# Reading an antibody interface with exodeoxyribonuclease VIII

On exodeoxyribonuclease VIII from *Salmonella enterica*, a short strand, a loop and neighboring helices form a surface that mixes hydrophobic and charged side chains. The binder covering it here is an antibody Fv, made of VH and VL domains.

Target sequence: MDTEKTKSLDTGTAFHCRVLEPEEFSKRFIIAPEFNRRTSAGKEEEKTFLEECARTGITVLTAEEGRKIEFMYQSVMALTECIAGEVDQ

Starting design: VH: QVQLVQSGAEVKKPGASVKVSCKASGYNSLNAYMHWVRQAPGQGLEWMGYIFIAFGTTKYAPRLQDRVTMTRDTSTSTVYMELSSLRSEDTAVYYCARFGKYGLDYWGQGTTVTVSS VL: DVVMTQSPLSLPVTLGQPASISCKSSQSLLYDKDLNALNWFQQRPGQSPRRLIYEASNRASGVPDRFSGSGSGTDFTLKISRVEAEDVGVYYCMQSLETPLTFGQGTRLEIK

Predicted starting complex, target first:
């Protein structure tokens, strides 16, 4: 069950920040690497990563959330380029 | 596409230090656990430790922890491995490799370090 | 530390013939019912290691299907169904269950 509901479930807020305020996005959000939580090596990496995130107060996006945001971002950028190209023609 | 590009070959005398760099590029390159593995001539592979690029969090192999230091520069997505008090047995090719979910999935090209008097 | 032991250490093979490399770990690498923290790497002469197999049996992207991995727990095998000239090199198993990450001694595959 997802226990960080107010932070991790609001990809819309992260996406809007990514598009509109890219410098602010990098200050407020971090996209986690994929961890193998069932191995000792993966548990150790996840633990150290999350401890530092908690210390700095940065909002953690899962690897899946990060891929979704990047996909949506690239889609917006492709549409923006298309519109700009038609205007200049 | 993930790419790891390392600094060039080094020749050092015993007692000196060497610092090898590894630049990571590609999607989410700052949020990666970068491991270092070395290979002495004609020998197998030895794990040295890792660093998480974004935070600088490290773990070192116990055999090397007194002599190895890993650092990074987030502005260039580059990690550094420094090995001090070099001995002839530190002669090796040094690799950086990214630790993915299931193991080391991308490797740098390697950096030859030769320690000779 | 998890000790990884490969055999043979030297493997001369005739072109077109199969090859088989064994890797044994000092403790079980099974971390889920059928998932094992075991990787295979190929190192061609003068090159960095390249991942062939992850999770004991999954081929990495771009790896030819003549390479296959099998085994579970403490006993693992890498097979090449038909050796080609480009397969010359040293093969390593590695456990990724815990740090320190540890490798087998390597198996040098040569064409005889």
């Amino acid at each position: 069950m997802d226990t960080e509901k107010t932070k991790s479930l609001d990809t819309g807020t992260a996406f809007h920040c990514r598009v509109l305020e890219p410098e602010e996005f990098s200050k407020r959000f971090i996209i986690a690497p994929e961890f193998n939580r069932r191995t000792s090596a993966g548990k150790e990496e996840e633990k150290t990563f999350l401890e530092e995130c908690a210390r700095t107060g940065i909002t953690v996006l899962t690897a899946e959330e990060g891929r979704k945001i990047e996909f949506m971002y690239q889609s917006v950028m492709a549409l923006t380029e298309c519109i700009a190209g038609e205007v200049d023609q | 596409q993930v790419q790891l590009v390392q600094s060039g070959a080094e020749v050092k005398k015993p007692g000196a230090s060497v610092k090898v760099s590894c630049k990571a590029s590609g999607y989410n390159s700052l949020n990666a656990y970068m491991h270092w593995v070395r290979q002495a001539p004609g020998q197998g592979l030895e794990w040295m430790g890792y660093i998480f690029i974004a935070f600088g969090t490290t773990k070192y192999a116990p055999r090397l922890q007194d002599r190895v230091t890993m650092t990074r520069d987030t502005s260039t997505s580059t990690v550094y491995m420094e090995l001090s008090s070099l001995r002839s047995e530190d002669t090796a090719v040094y690799y950086c490799a990214r630790f993915g979910k299931y193991g080391l999935d991308y490797w740098g090209q390697g950096t030859t370090v030769t320690v000779s008097s | 530390d998890v000790v990884m032991t490969q055999s043979p250490l030297s493997l001369p093979v005739t072109l077109g013939q199969p090859a088989s490399i064994s890797c044994k770990s000092s403790q079980s690498l099974l971390y889920d019912k059928d998932l094992n923290a075991l990787n295979w790497f190929q190192q061609r002469p003068g090159q960095s290691p390249r991942r062939l197999i992850y999770e004991a049996s999954n081929r990495a992207s771009g790896v030819p299907d003549r390479f296959s991995g099998s085994g579970s727990g403490t006993d693992f095998t890498l097979k090449i169904s038909r050796v080609e000239a480009e397969d010359v090199g040293v093969y390593y198993c590695m456990q990724s269950l815990e740090t320190p990450l540890t490798f087998g001694q390597g198996t040098r595959l040569e064409i005889k």

All structures and outcomes here come from computation, not measurement. Residues are numbered sequentially along each chain, not by an antibody scheme. Each variant is built on and compared with the baseline, the best design so far.

## What does VH Lys101Glu do?

It is predicted to be very harmful. VH Lys101, in CDR-H3, lies against target loop residues Glu34, Phe35 and Asn36. The variant cannot be placed reliably, but reversing the charge beside target Glu34 plausibly turns attraction into repulsion.

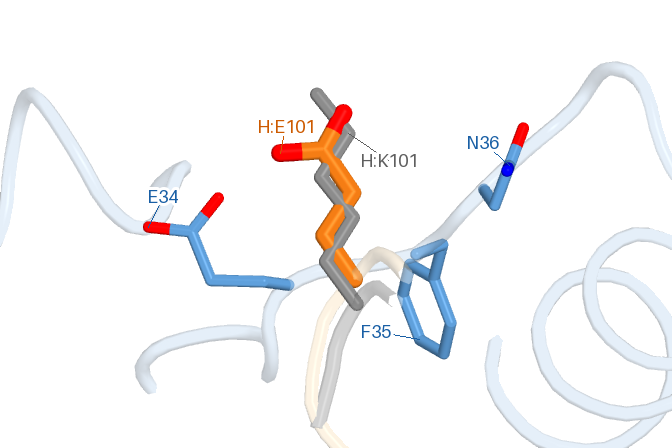
VH Lys101Glu, with the old side chain in gray, the new one in orange, and target Glu34, Phe35 and Asn36 in blue. Only one of the repeated predictions is pictured each time, with dashes for its possible hydrogen bonds; the text follows the consensus of the predictions, so the two can differ.

## How do VH Asn31Glu and VL Tyr31Thr fare together?

The pair is expected to hurt badly. VH Asn31, in CDR-H1, touches target Ile30 and Ile31 and hydrogen-bonds to the latter's backbone. VL Tyr31, in CDR-L1, covers target Asn36, Arg38 and Thr39, with a hydrogen bond to Asn36. With simultaneous changes and no dependable structure, neither substitution can be singled out.

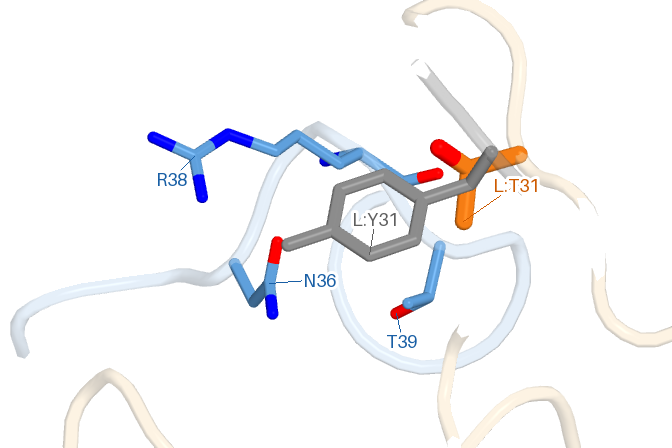
VL Tyr31Thr beside target Asn36, Arg38 and Thr39.

## What happens with VH Phe55Leu?

Leucine is predicted to destabilize the complex severely. VH Phe55, in CDR-H2, nestles among Ile30 on the target's strand and Phe49, Glu52 and Cys53 on its helix. Leucine's placement is uncertain; although hydrophobic, it may lack the broad ring needed to span this patch.

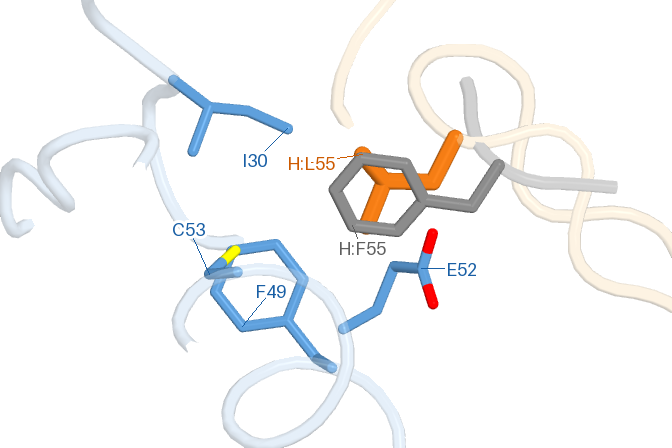
VH Phe55Leu among target Ile30, Phe49, Glu52 and Cys53.

## How does VH Asn28Trp compare?

It is predicted to be highly harmful. VH Asn28, in CDR-H1, rests on target Ile31 and hydrogen-bonds to its backbone. No trustworthy pose emerges with tryptophan, whose bulk may fit poorly so close to the strand.

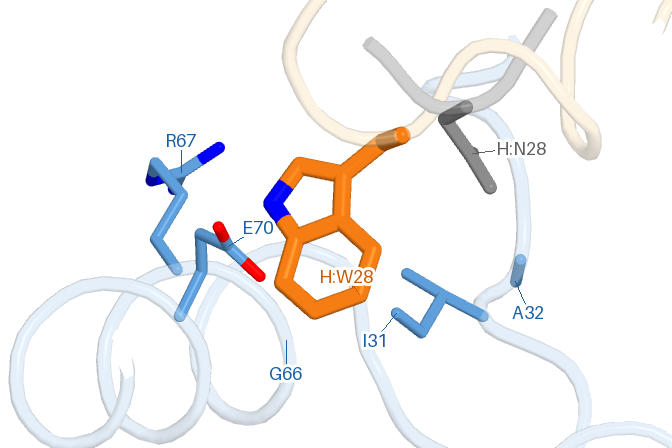
VH Asn28Trp with target Ile31, Ala32, Gly66, Arg67 and Glu70.

## What about a neutral side chain, VH Lys101Leu?

This substitution is expected to hurt. Whether leucine keeps lysine's contacts with target Glu34, Phe35 and Asn36 is unresolved. Removing the charge costs less than reversing it, which fits a preference for a positive residue near that glutamate.

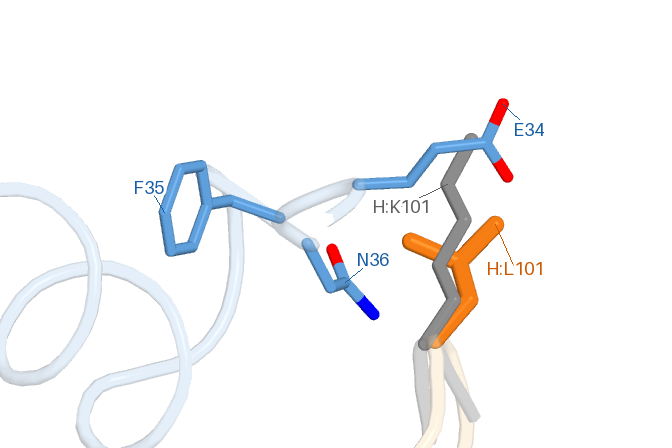
VH Lys101Leu beside target Glu34, Phe35 and Asn36.

## What follows from VH Tyr33Lys?

Lysine is predicted to destabilize the complex. VH Tyr33, in CDR-H1, presses against target Pro33, Phe35 and Glu45, hydrogen-bonding to the Glu45 backbone and to Thr48. The new arrangement is unclear, but a flexible, charged chain probably replaces the ring's packing poorly.

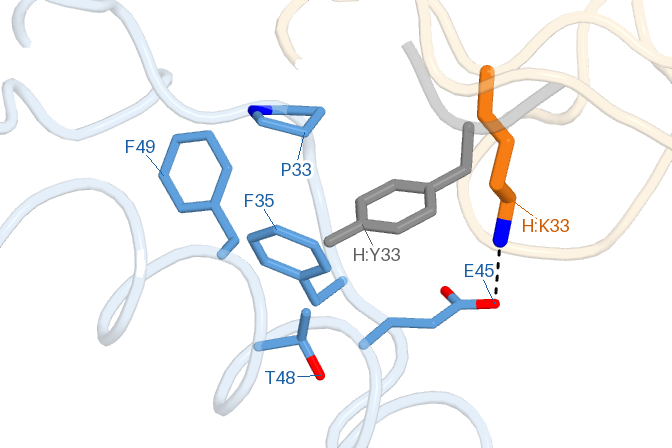
VH Tyr33Lys with target Pro33, Phe35, Glu45, Thr48 and Phe49.

## Where does VL Ser96Asn land?

It is predicted to be harmless, with no real gain, so the baseline stays. Serine and asparagine at this CDR-L3 position both merely graze target Thr39 and Ala41. The hydrogen bond from VH Tyr33 to target Thr48 disappears at no apparent cost.

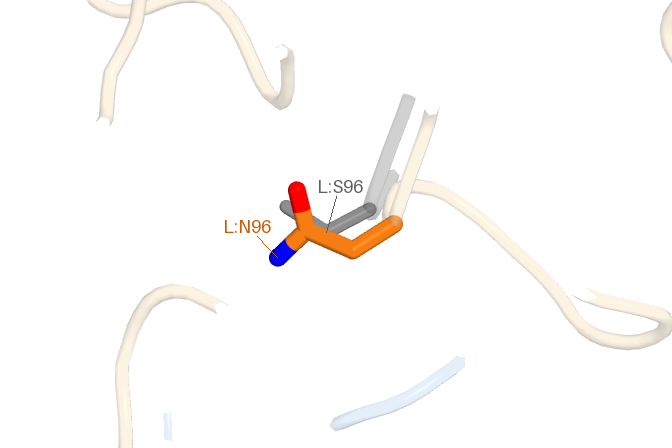
VL Ser96Asn, with no target residue close enough to draw.

## What does VH Phe55Val do?

Valine is expected to hurt considerably, and it yields no reliable pose. Short and branched, it probably cannot reach across target Ile30, Phe49, Glu52 and Cys53 as phenylalanine does. As with leucine, hydrophobicity alone seems insufficient.

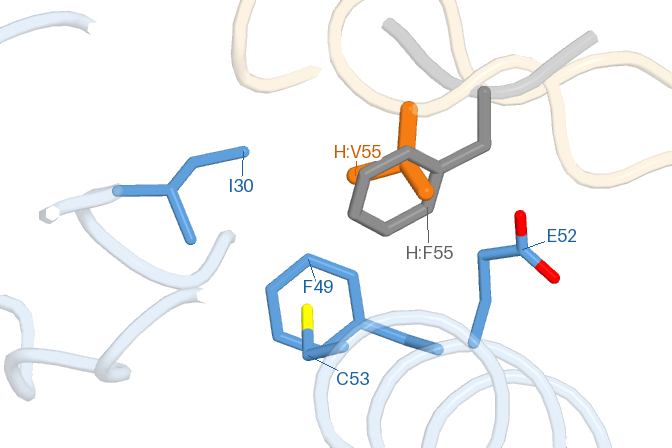
VH Phe55Val among target Ile30, Phe49, Glu52 and Cys53.

## How does a larger ring, VH Tyr33Trp, fare?

It is predicted to be harmful. Tryptophan stays aromatic but drops the hydroxyl and changes the shape presented to target Pro33, Phe35 and Glu45. Its contacts are uncertain, though this result and lysine's suggest that tyrosine's particular fit matters.

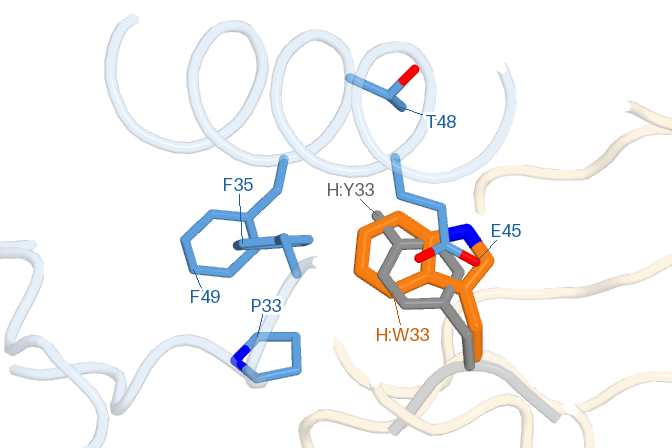
VH Tyr33Trp with target Pro33, Phe35, Glu45, Thr48 and Phe49.

## What comes of VH Asn31Met with VL Ser96Tyr?

Together they are predicted to destabilize the complex. Methionine lacks the polar amide of VH Asn31, which hydrogen-bonds to the backbone of target Ile31, while tyrosine adds bulk near target Thr39 and Ala41. Either could be responsible, and the structure is too uncertain to help decide.

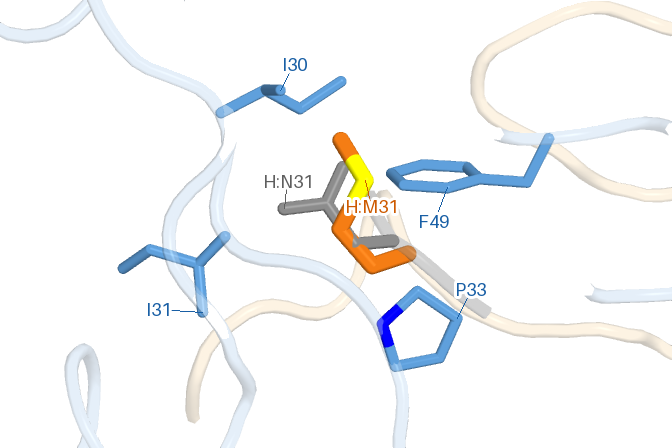
VH Asn31Met near target Ile30, Ile31, Pro33 and Phe49.

## What comes of VH Asn31Glu with VH Gly100Asp?

Together they are predicted to stabilize the complex, and both enter the baseline. VH Glu31 still touches target Ile31 but gives up the backbone hydrogen bond and the Ile30 contact. In CDR-H3, VH position 100 makes no lasting target contact before or after.

Elsewhere, VH Tyr50 meets target Glu45, VH Asn28 lets go of target Ile31, and VH Tyr33 loses its bond to target Thr48. These shifts do not explain the gain, and this comparison cannot divide the credit.

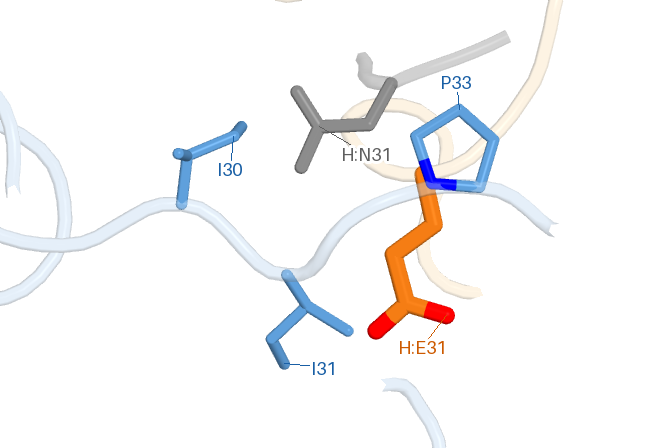
VH Asn31Glu near target Ile30, Ile31 and Pro33.

## What happens with VH Phe52Ala?

Alanine is predicted to be very harmful. VH Phe52, in CDR-H2, lies against target Pro33 and Phe49. The variant has no dependable pose, but trimming the side chain to a methyl group likely leaves a gap over these nonpolar residues.

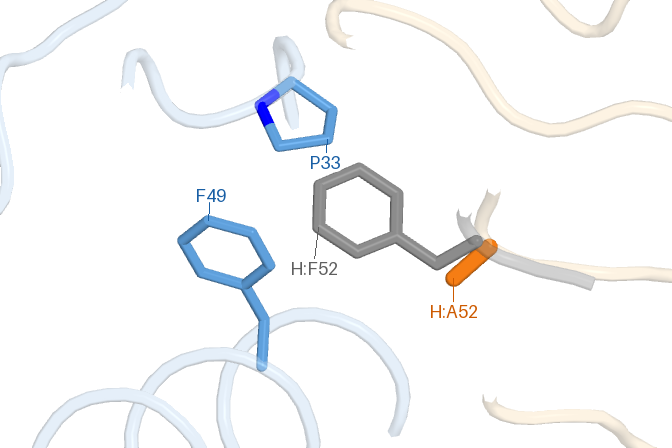
VH Phe52Ala beside target Pro33 and Phe49.

## And with VH Phe52Leu?

Leucine is predicted to be harmless but no better, so phenylalanine stays. It keeps the contact with target Phe49 and loses Pro33, while VH Tyr33 slips off target Pro33 and Phe35.

VH Tyr50 trades its contact with target Glu45 for a hydrogen bond to Glu44, VH Thr57 bonds to target Glu52, and VH Phe55 reaches target Thr56. Unlike alanine, leucine may supply enough hydrophobic bulk for the neighbors to compensate.

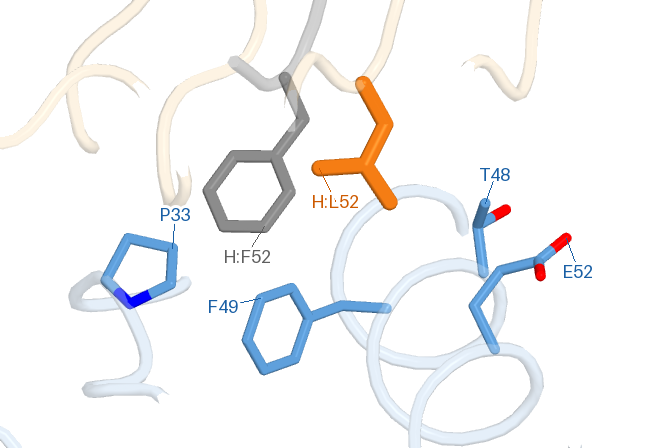
VH Phe52Leu with target Pro33, Thr48, Phe49 and Glu52.

## How do VH Phe55Lys and VL Glu98Arg compare with the baseline?

The combination is expected to hurt greatly. VH Phe55 here contacts target Ile30, Phe49, Glu52, Cys53 and Ile58, whereas VL Glu98, in CDR-L3, only brushes target Ser40 and Ala41. Neither replacement is placed reliably. Earlier variants make the lost ring a suspect, but arginine's role is not isolated.

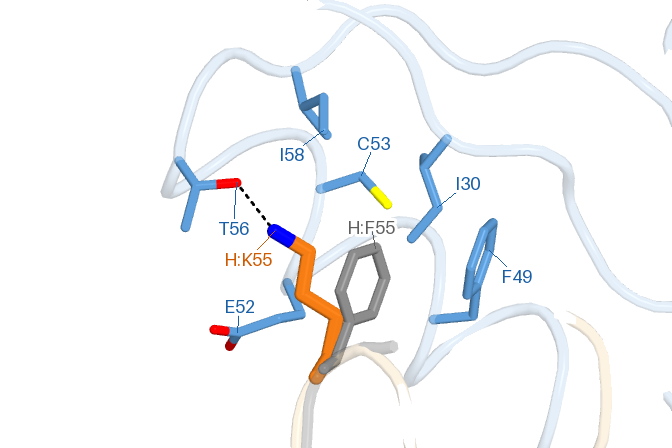
VH Phe55Lys among target Ile30, Phe49, Glu52, Cys53, Thr56 and Ile58.

## What does VL Tyr31Thr do on this baseline?

It is predicted to be helpful and is carried forward. Threonine keeps only the contact with target Arg38, giving up Asn36 and Thr39, and VH Tyr33 loses its hydrogen bond to the backbone of target Glu45. These losses leave the improvement unexplained.

This variant differs from the earlier, strongly disfavored pairing of VH Asn31Glu and VL Tyr31Thr only by VH Gly100Asp. The aspartate therefore matters in this combination, perhaps by restricting CDR-H3 flexibility.

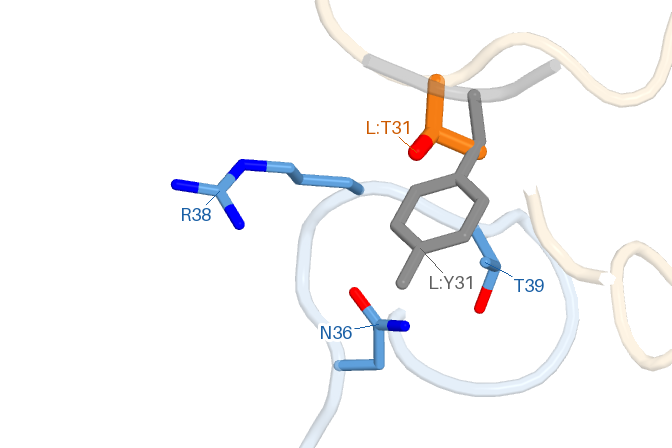
VL Tyr31Thr beside target Asn36, Arg38 and Thr39.

## What about a polar side chain, VH Phe55Asn?

Asparagine is predicted to destabilize the complex sharply. It retains contact with target Ile30 and Glu52 but loses Phe49 and Cys53, while VH Ala54 picks up target Ile30. Like the other replacements here, it suggests that a ring best bridges the target's strand and helix.

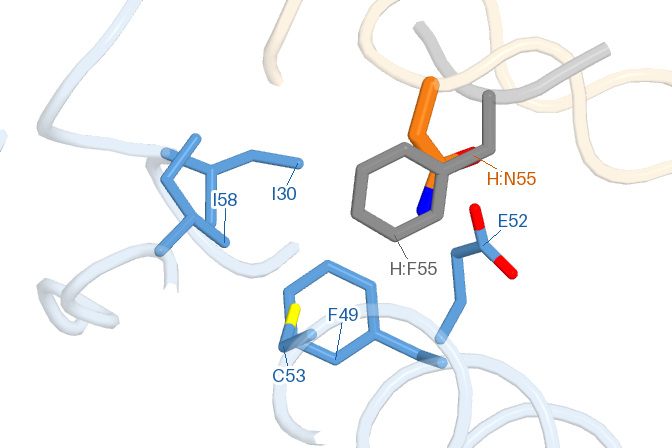
VH Phe55Asn among target Ile30, Phe49, Glu52, Cys53 and Ile58.

## Where does VH Met34Ile land?

It is expected to help and joins the baseline. Neither residue at this CDR-H1 position steadily touches the target. However, VH Glu31 gains contact with target Ile30, VH Phe55 with target Ile58, and VH Thr57 with target Thr48. The stiffer, branched isoleucine may adjust the packing beneath the binding loops.

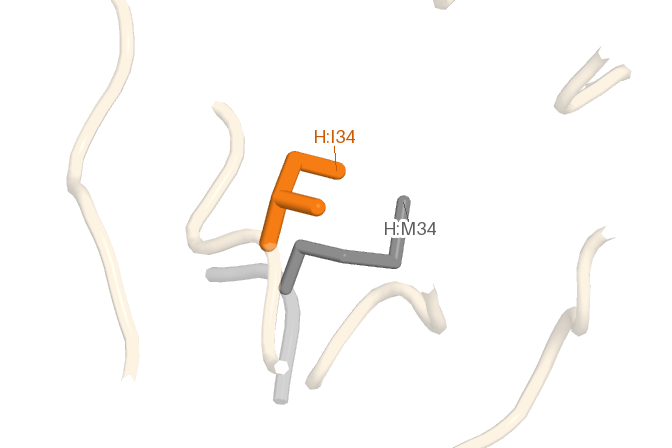
VH Met34Ile, with no target residue near enough to show.

## What follows from VH Thr57Ser?

Serine is predicted to be harmless, without enough benefit to be kept. Removing threonine's methyl group reduces this CDR-H2 contact with target Thr48 to a glancing one, while VH Tyr27 gains contact with target Ile31. The methyl group appears dispensable.

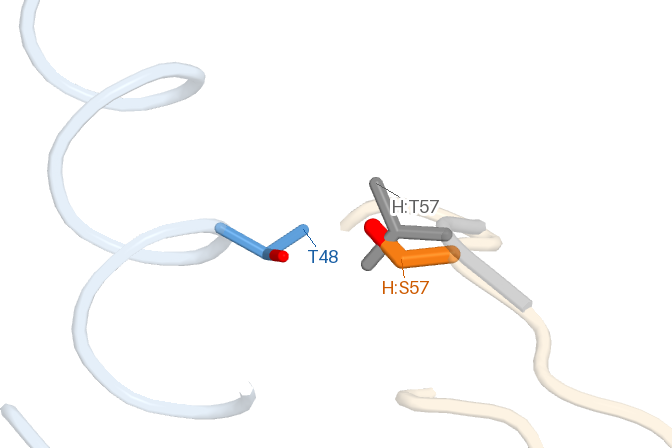
VH Thr57Ser beside target Thr48.

## The resulting design

The best design carries VH Asn31Glu, VH Met34Ile, VH Gly100Asp and VL Tyr31Thr. Together they are predicted to stabilize the complex greatly relative to the start, with moderate confidence in the modelled interface.

Final design: VH: QVQLVQSGAEVKKPGASVKVSCKASGYNSLEAYIHWVRQAPGQGLEWMGYIFIAFGTTKYAPRLQDRVTMTRDTSTSTVYMELSSLRSEDTAVYYCARFDKYGLDYWGQGTTVTVSS VL: DVVMTQSPLSLPVTLGQPASISCKSSQSLLTDKDLNALNWFQQRPGQSPRRLIYEASNRASGVPDRFSGSGSGTDFTLKISRVEAEDVGVYYCMQSLETPLTFGQGTRLEIK

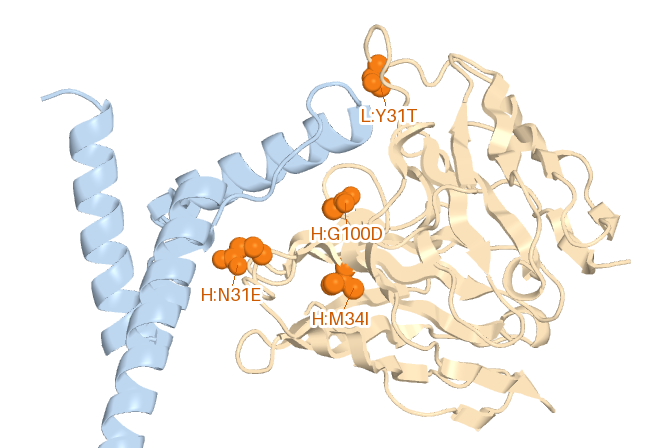
The whole final complex, with the target in pale blue, the binder in pale orange and side chains that differ from the start as orange spheres.

## What this target wants from a binder

The predictions favor an aromatic core: VH Phe55 across target Ile30, Phe49 and Cys53, and VH Tyr33 against target Pro33, Phe35 and Glu45. Beside them, VH position 52 needs a sizeable hydrophobic residue, either phenylalanine or leucine. Lysine is preferred at VH position 101, near target Glu34.

Salt bridges from VH Lys59 to target Glu44 and from VL Asp32 to target Arg38 appear in both the starting and final models, as do backbone hydrogen bonds from VL Leu97 to target Ser40 and Ala41, although no variant tests them. Away from direct contact, the predictions favor VH Ile34, along with VH Asp100 when VH Glu31 and VL Thr31 are both present.

They argue against replacing VH Phe55 or VH Tyr33, shrinking VH Phe52 to alanine, removing or reversing the charge of VH Lys101, and putting tryptophan at VH position 28.